A nanobody against a Spirochaetales restriction endonuclease

A proline sits in a helix on the surface of this protein, its ring offering a small nonpolar surface to whatever lies against it. Around it are leucines and a methionine, with charged residues at the edges. The target was a restriction endonuclease from a Spirochaetales bacterium, possibly just one domain of it, and the binder was a nanobody. Nothing was tested at the bench, so every structure and every effect on binding is a prediction.

The target sequence: MNFKADRFVEELYSAYELFLLKNGKADGSDVFLDKLYPLLVPMARARKEYDKQAYAFDVARLFEEKELVLKNGKRFQFGPSRNINKALRILDSTGREHFLATIRFF

The starting nanobody: QVQLVESGGGLVQAGGSLRLSCAASGITSSGLLVAWYRQDPGKQRALVARILDESFLRYDDSVKGRFTISRDNAKNTVHLQMNSLKPEDTAVYYCNAFDLDTLTAYWGQGTQVTVSS

Structure prediction before any mutation:
């Protein structure tokens, strides 16, 4: 699982970059996780079904790997939700719920 | 109505070069995320290279330094220059275009690349 997290974070970062570029957002901006999900499907998993639950599991695994550093040296940070309807619900390794709204890479 | 047509595949000796082309019709390619994928028999398609513009280019590690993806907006065409070809590069290559606004993907029919030793 840790092995998969470092590949996932690189894929997620590619989607994040694409979002910033397309939407004219500054480097390091917070981006809603629900906006990145559709961009992941064509970038890494074009032929396999990749539903929201699979995405939530991958994000939960990444959440447990806060010390991961991307190949380019960037780190990441999840942002909390003020609105549960816009947040991705994940379960940590102890079974506790977290509601994550955004991510940024810096 | 949108069509992607690949060309430039064929048989080549190891160490040789090929230039694949993907021509788009029914849509302008300037706003599309365009990629080349390869498919080996019995396997899923795998990313080879991807381009949005000169600020967003990505390559699979196995082709870095050998393959170059480029876009010609005037001709509405994306190219994959394949140098130093190896037998393991043998596959069907597909052009893929992804519209970032509609989240719609388009696929070409594929072009065979065969590299003999």
């Amino acid at each position: 699982m840790n092995f998969k997290a470092d590949r996932f974070v690189e894929e997620l970062y590619s989607a994040y970059e694409l979002f910033l570029l397309k939407n004219g957002k500054a480097d390091g901006s917070d981006v809603f996780l629900d906006k990145l999900y559709p961009l992941l499907v064509p970038m890494a998993r074009a032929r396999k079904e990749y539903d929201k639950q699979a995405y939530a599991f991958d994000v939960a695994r990444l959440f447990e790997e806060k010390e991961l550093v991307l190949k380019n040296g960037k780190r990441f940070q999840f942002g909390p939700s003020r609105n549960i309807n816009k947040a991705l619900r994940i379960l940590d390794s102890t079974g506790r719920e977290h509601f994550l709204a955004t991510i940024r890479f810096f | 109505q949108v069509q992607l047509v690949e060309s430039g595949g064929g048989l080549v000796q190891a160490g040789g070069s090929l230039r694949l082309s993907c021509a788009a019709s029914g849509i302008t390619s300037s706003g599309l995320l365009v990629a080349w994928y390869r498919q080996d028999p019995g396997k899923q398609r795998a990313l080879v290279a991807r381009i949005l513009d000169e600020s967003f280019l990505r390559y699979d590690d196995s082709v870095k330094g050998r393959f170059t993806i480029s876009r010609d907006n005037a001709k509405n065409t994306v190219h994959l220059q394949m140098n130093s070809l190896k037998p393991e590069d043998t596959a069907v290559y597909y052009c893929n275009a992804f519209d970032l606004d509609t989240l719609t993907a388009y696929w070409g029919q594929g072009t065979q690349v065969t590299v003999s030793s």

Residues are numbered sequentially along each chain, not by an antibody scheme. At the start, the binder's Phe98 rested on that proline, the target's Pro42. The binder's Leu33, Leu52, Phe56 and Leu100 covered the patch around the target's Leu18 and Leu21, while its Arg58 and Asp101 formed salt bridges with the target's Glu17 and Lys22, respectively.

The first trial put phenylalanine in place of the binder's Leu33, in CDR1, and arginine in place of Asp53, in CDR2. The variant was predicted to bind more weakly. Leu33 had lain against the target's Leu18, and Asp53 had only grazed the target's Leu21. Both replacements were bulkier, but with no reliable model of the complex, neither could be singled out.

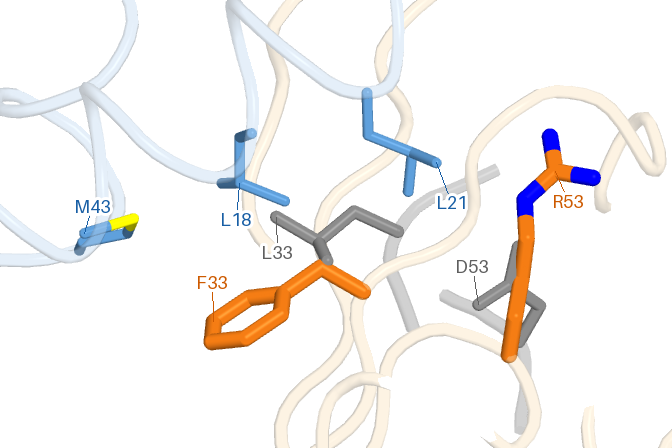
Phenylalanine in place of Leu33 and arginine in place of Asp53, with old side chains gray, new ones orange, and the target's Leu18, Leu21 and Met43 blue. These views use one predicted model apiece and draw its polar contacts as dashes; the text follows the consensus of the predictions, so the two can differ.

The second trial moved to CDR3, with valine in place of Phe98 and proline in place of Leu103. This pair was expected to hurt. The original residues had covered the target's Pro42 and Pro38, and the variant found no convincing position. Shorter side chains may have left those rings uncovered, and proline could also have strained the loop.

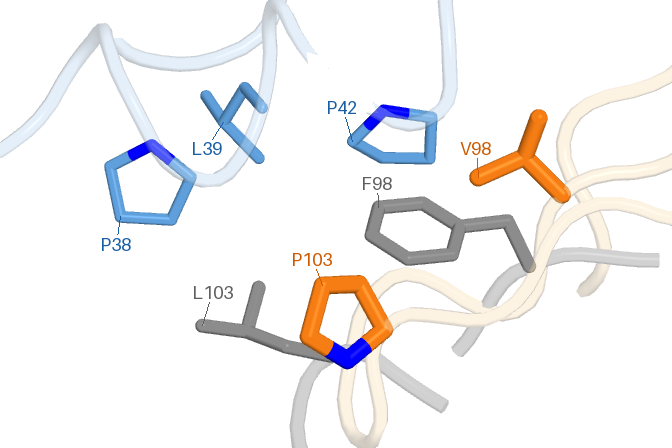
Valine in place of Phe98 and proline in place of Leu103, with the target's Pro38, Leu39 and Pro42.

With leucine in place of Phe98 and methionine in place of Leu103, the third trial gave a design predicted to bind more weakly. Again the docking was uncertain. Both side chains were still hydrophobic, which suggested that shape mattered over the target's two prolines, though the effects could not be separated.

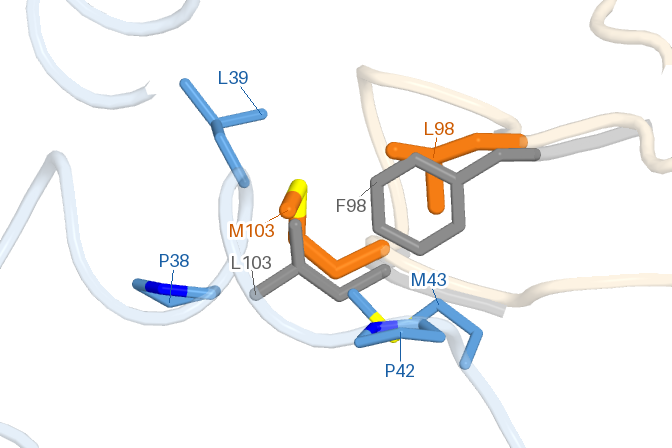
Leucine in place of Phe98 and methionine in place of Leu103, with the target's Pro38, Leu39, Pro42 and Met43.

Serine in place of Arg58, in CDR2, was the fourth trial, and it was expected to hurt. The arginine had paired with the target's Glu17, and without it the complex could not be modelled with confidence. Serine has neither the reach nor the charge, and either might have mattered.

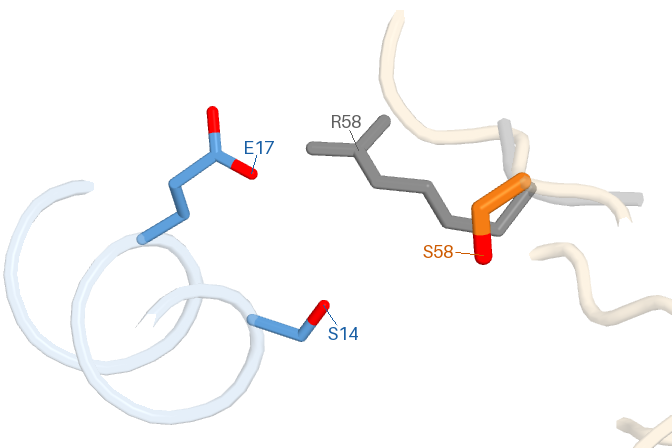
Serine in place of Arg58, with the target's Ser14 and Glu17.

In the fifth trial, methionine in place of Asp53 led to a prediction of weaker binding. A greasy side chain might seem a natural neighbor for the target's Leu21, which the aspartate had hardly reached, yet no dependable arrangement emerged. Perhaps this part of CDR2 preferred a short polar residue.

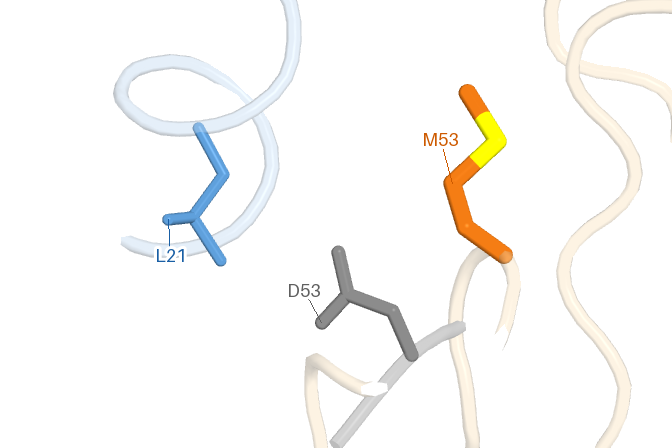
Methionine in place of Asp53, with the target's Leu21.

The sixth trial combined lysine in place of Arg58 with arginine in place of Phe98, and the combination was expected to hurt. The binder's position became uncertain. Lysine preserved the charge facing the target's Glu17, whereas arginine brought a charge to the nonpolar ring of the target's Pro42. Chemistry made the latter the likelier culprit, though the trial did not isolate it.

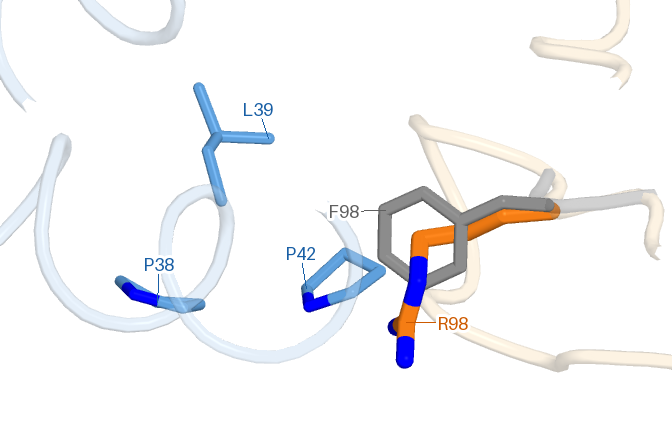
Arginine in place of Phe98, laid onto the earlier design's pose, with the target's Pro38, Leu39 and Pro42.

For the seventh trial, tyrosine went in place of Leu52, in CDR2. This design was predicted to bind more tightly and replaced the starting nanobody as the best design so far. Leucine had touched the target's Leu21, while tyrosine spanned both Leu18 and Leu21. The broader hydrophobic cover apparently outweighed the loss of a salt bridge between the binder's Asp61 and the target's Lys71.

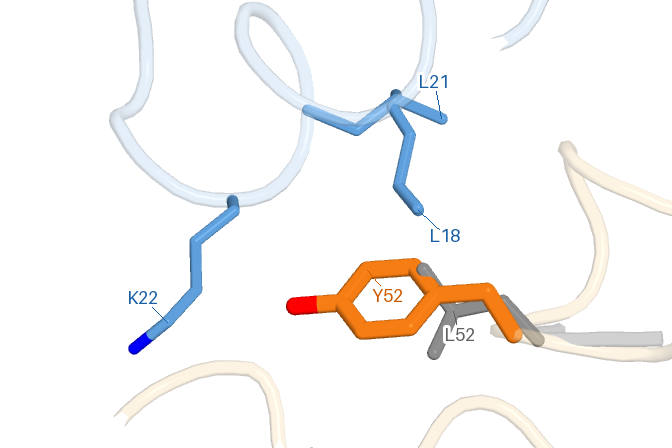
Tyrosine in place of Leu52, with the target's Leu18, Leu21 and Lys22.

Tryptophan in place of Leu33, the eighth trial, was expected to hurt badly. Leucine had fitted against the target's Leu18, but the variant had no trustworthy bound structure. Taken with the earlier phenylalanine, this hinted that the position lacked room for a large ring.

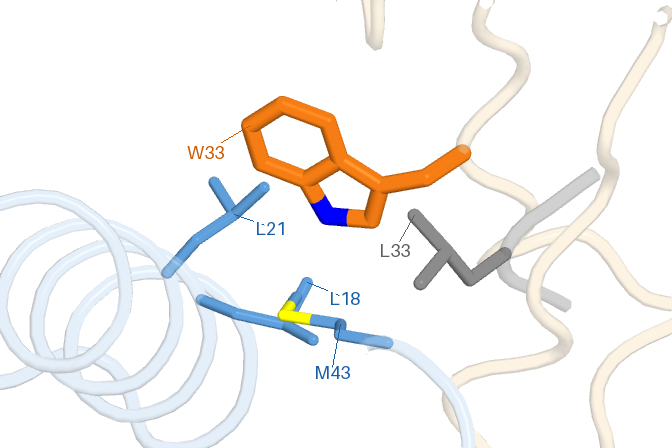
Tryptophan in place of Leu33, with the target's Leu18, Leu21 and Met43.

The ninth trial put histidine in place of Tyr52 and tyrosine in place of Arg58. Predicted binding was far weaker, and the placement was unreliable. Histidine offered the target's leucines a smaller, more polar ring, and the new tyrosine offered the target's Glu17 no charge. Either could have contributed.

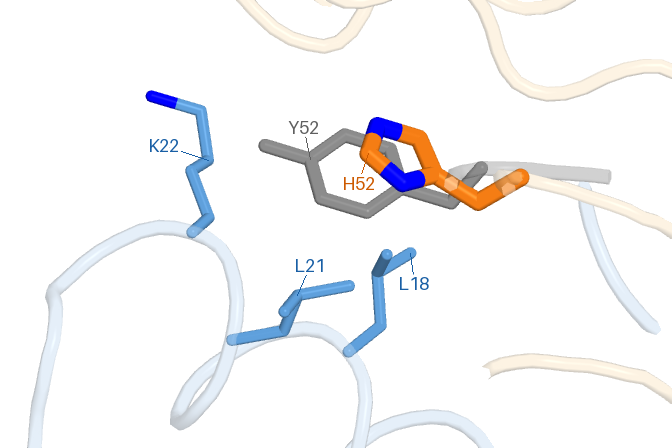
Histidine in place of Tyr52, with the target's Leu18, Leu21 and Lys22.

In the tenth trial, lysine in place of Arg58, this time alone, was expected to make little difference. Lysine kept the salt bridge to the target's Glu17, so one long, positive side chain seemed able to stand in for the other. The best design so far retained its arginine.

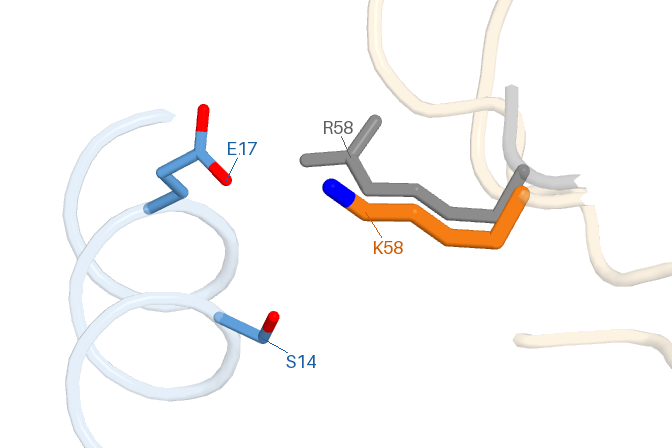
Lysine in place of Arg58, with the target's Ser14 and Glu17.

The eleventh trial paired alanine in place of Leu32, in CDR1, with asparagine in place of Asp53. Together they were expected to help, and both entered the best design so far. Position 32 had no lasting contact before or after, and asparagine, like aspartate, merely brushed the target's Leu21. However, the binder's Ser55 now settled against that leucine. The loops may have shifted subtly, but neither substitution could be credited alone.

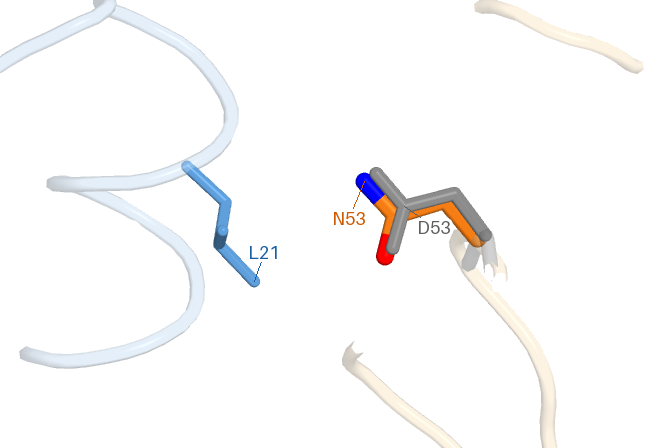
Asparagine in place of Asp53, with the target's Leu21.

With glutamate in place of Tyr52, the twelfth trial's design was predicted to bind much more weakly. By now the tyrosine lay across the target's Leu18, Leu21 and Lys22, and the variant could not be placed with any certainty. Although glutamate might have paired with the lysine, trading a broad ring for a charge beside two leucines probably cost far more.

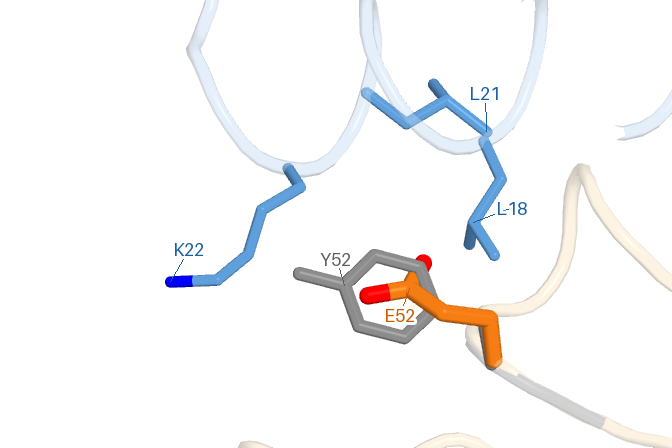
Glutamate in place of Tyr52, laid onto the earlier design's pose, with the target's Leu18, Leu21 and Lys22.

The thirteenth trial returned to lysine in place of Arg58, on the updated design. Predicted binding was about the same, and arginine stayed. This time lysine made no persistent contact, and the binder's Leu33 and Ser55 lost touch with the target's Leu18 and Leu21, respectively. The contacts did not explain the unchanged outcome, but the bridge to the target's Glu17 seemed dispensable here.

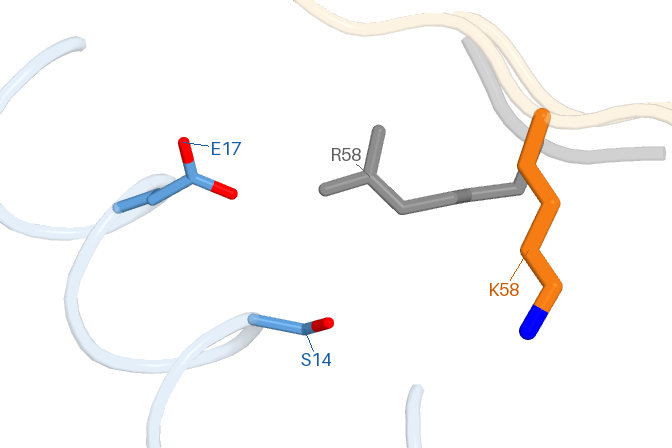
Lysine in place of Arg58 in the updated design, with the target's Ser14 and Glu17.

Alanine in place of Tyr52 and tyrosine in place of Arg58 made up the fourteenth trial, which was expected to hurt severely. No credible complex was found. Alanine could hardly cover the target's leucines as the ring had, but tyrosine at 58 was never tried alone and may have shared the blame.

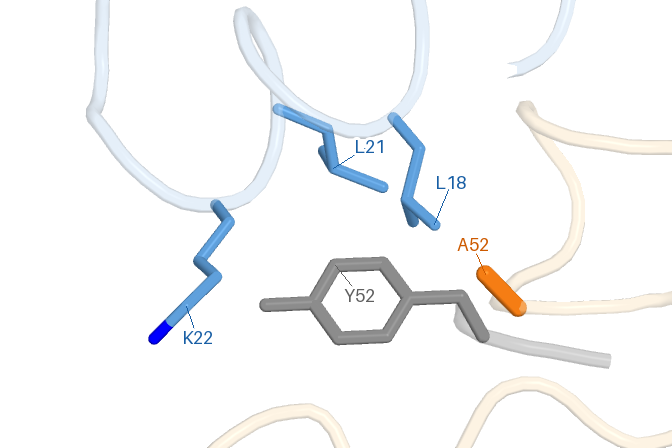
Alanine in place of Tyr52, with the target's Leu18, Leu21 and Lys22.

The fifteenth trial, alanine in place of Phe98, yielded weaker predicted binding. Alanine scarcely reached the target's Pro42. The binder's Arg50 lost its hydrogen bond to that proline's backbone, and its Phe56 left the target's Met43. New contacts, from the binder's Leu33 to the target's Met43 and from its Arg58 to the target's Ser14, did not compensate. The phenyl ring seemed to help seat the surrounding interface.

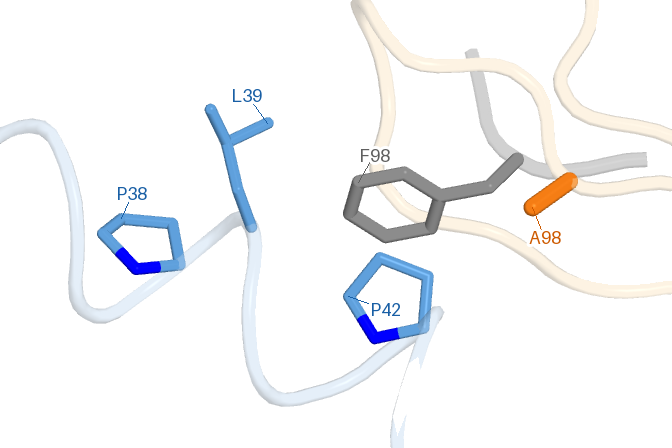
Alanine in place of Phe98, with the target's Pro38, Leu39 and Pro42.

In the sixteenth trial, aspartate went in place of Ala105, in CDR3. The result was predicted to bind far more tightly and became the best design so far. Alanine had made no stable contact, whereas aspartate leaned against the target's Val41 and formed a salt bridge with its Arg45. The binder's Tyr37 and Asn96 also gained hydrogen bonds to that arginine, with Tyr37 lying against it. The new charge probably held a flexible side chain where several partners could reach it.

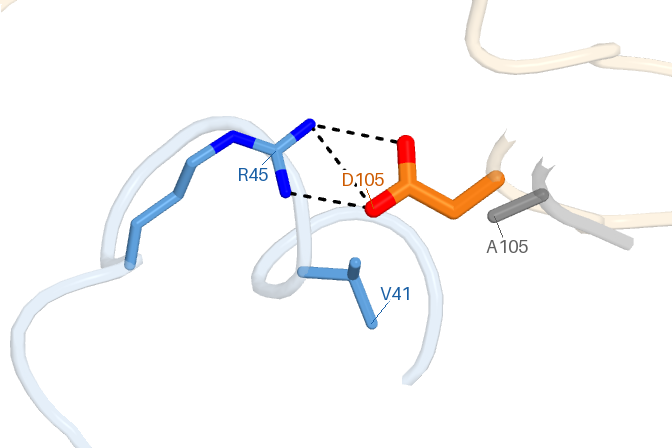
Aspartate in place of Ala105, with the target's Val41 and Arg45.

The seventeenth trial put phenylalanine in place of Tyr52 and arginine in place of Ser55, both in CDR2, and was expected to hurt. Phenylalanine still met the target's Leu18, Leu21 and Lys22, and arginine still met Leu21, so the contacts gave no explanation. The missing hydroxyl or the bulky new charge could have been responsible.

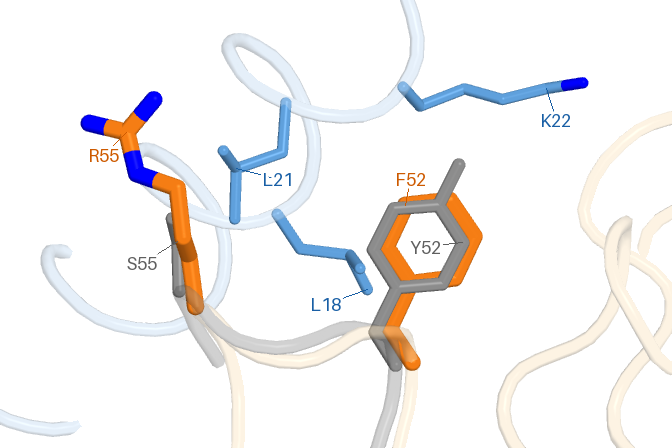
Phenylalanine in place of Tyr52 and arginine in place of Ser55, with the target's Leu18, Leu21 and Lys22.

Tyrosine in place of Asp101, in CDR3, gave the eighteenth trial a design predicted to bind far more weakly. The salt bridge to the target's Lys22 vanished, and the ring found no lasting partner. This edge of the site apparently called for a negative charge.

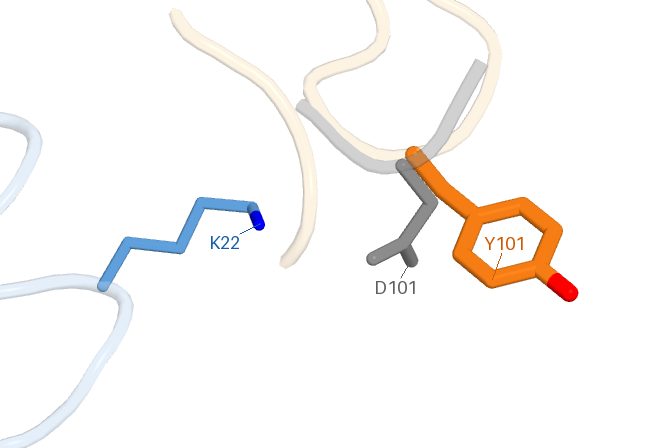
Tyrosine in place of Asp101, with the target's Lys22.

The best design overall came from the sixteenth trial and carried Ala32, Tyr52, Asn53 and Asp105. Its interface was modelled with confidence, and it was predicted to bind far more tightly than the starting nanobody.

Its sequence: QVQLVESGGGLVQAGGSLRLSCAASGITSSGALVAWYRQDPGKQRALVARIYNESFLRYDDSVKGRFTISRDNAKNTVHLQMNSLKPEDTAVYYCNAFDLDTLTDYWGQGTQVTVSS

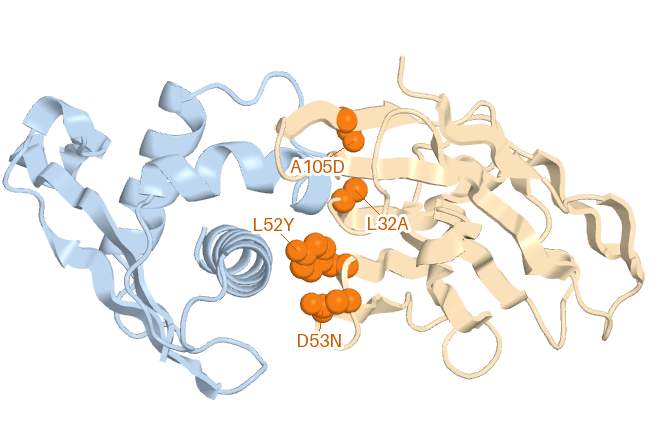
The whole final complex, with the target pale blue, the binder pale orange, and side chains that differ from the start as orange spheres.

For this target, the predictions favored a hydrophobic center with acidic residues at its edges. The target's Leu18 and Leu21 were best served by a broad ring at binder position 52, here tyrosine, alongside Leu33, Phe56 and Leu100. Over the target's Pro42, the predictions favored phenylalanine at 98, with the binder's Leu103 beside it on the target's Pro38. They favored aspartate at 101 for the target's Lys22, and aspartate at 105 for its Arg45, supported by the binder's Tyr37, Asn96 and Trp107. Position 58 accepted arginine or lysine, and position 53 fared best with a short polar side chain.

The predictions argued against a large ring at 33, a long side chain at 53, serine at 58, shrinking or charging the rings at 52 and 98, and giving up the negative charge at 101.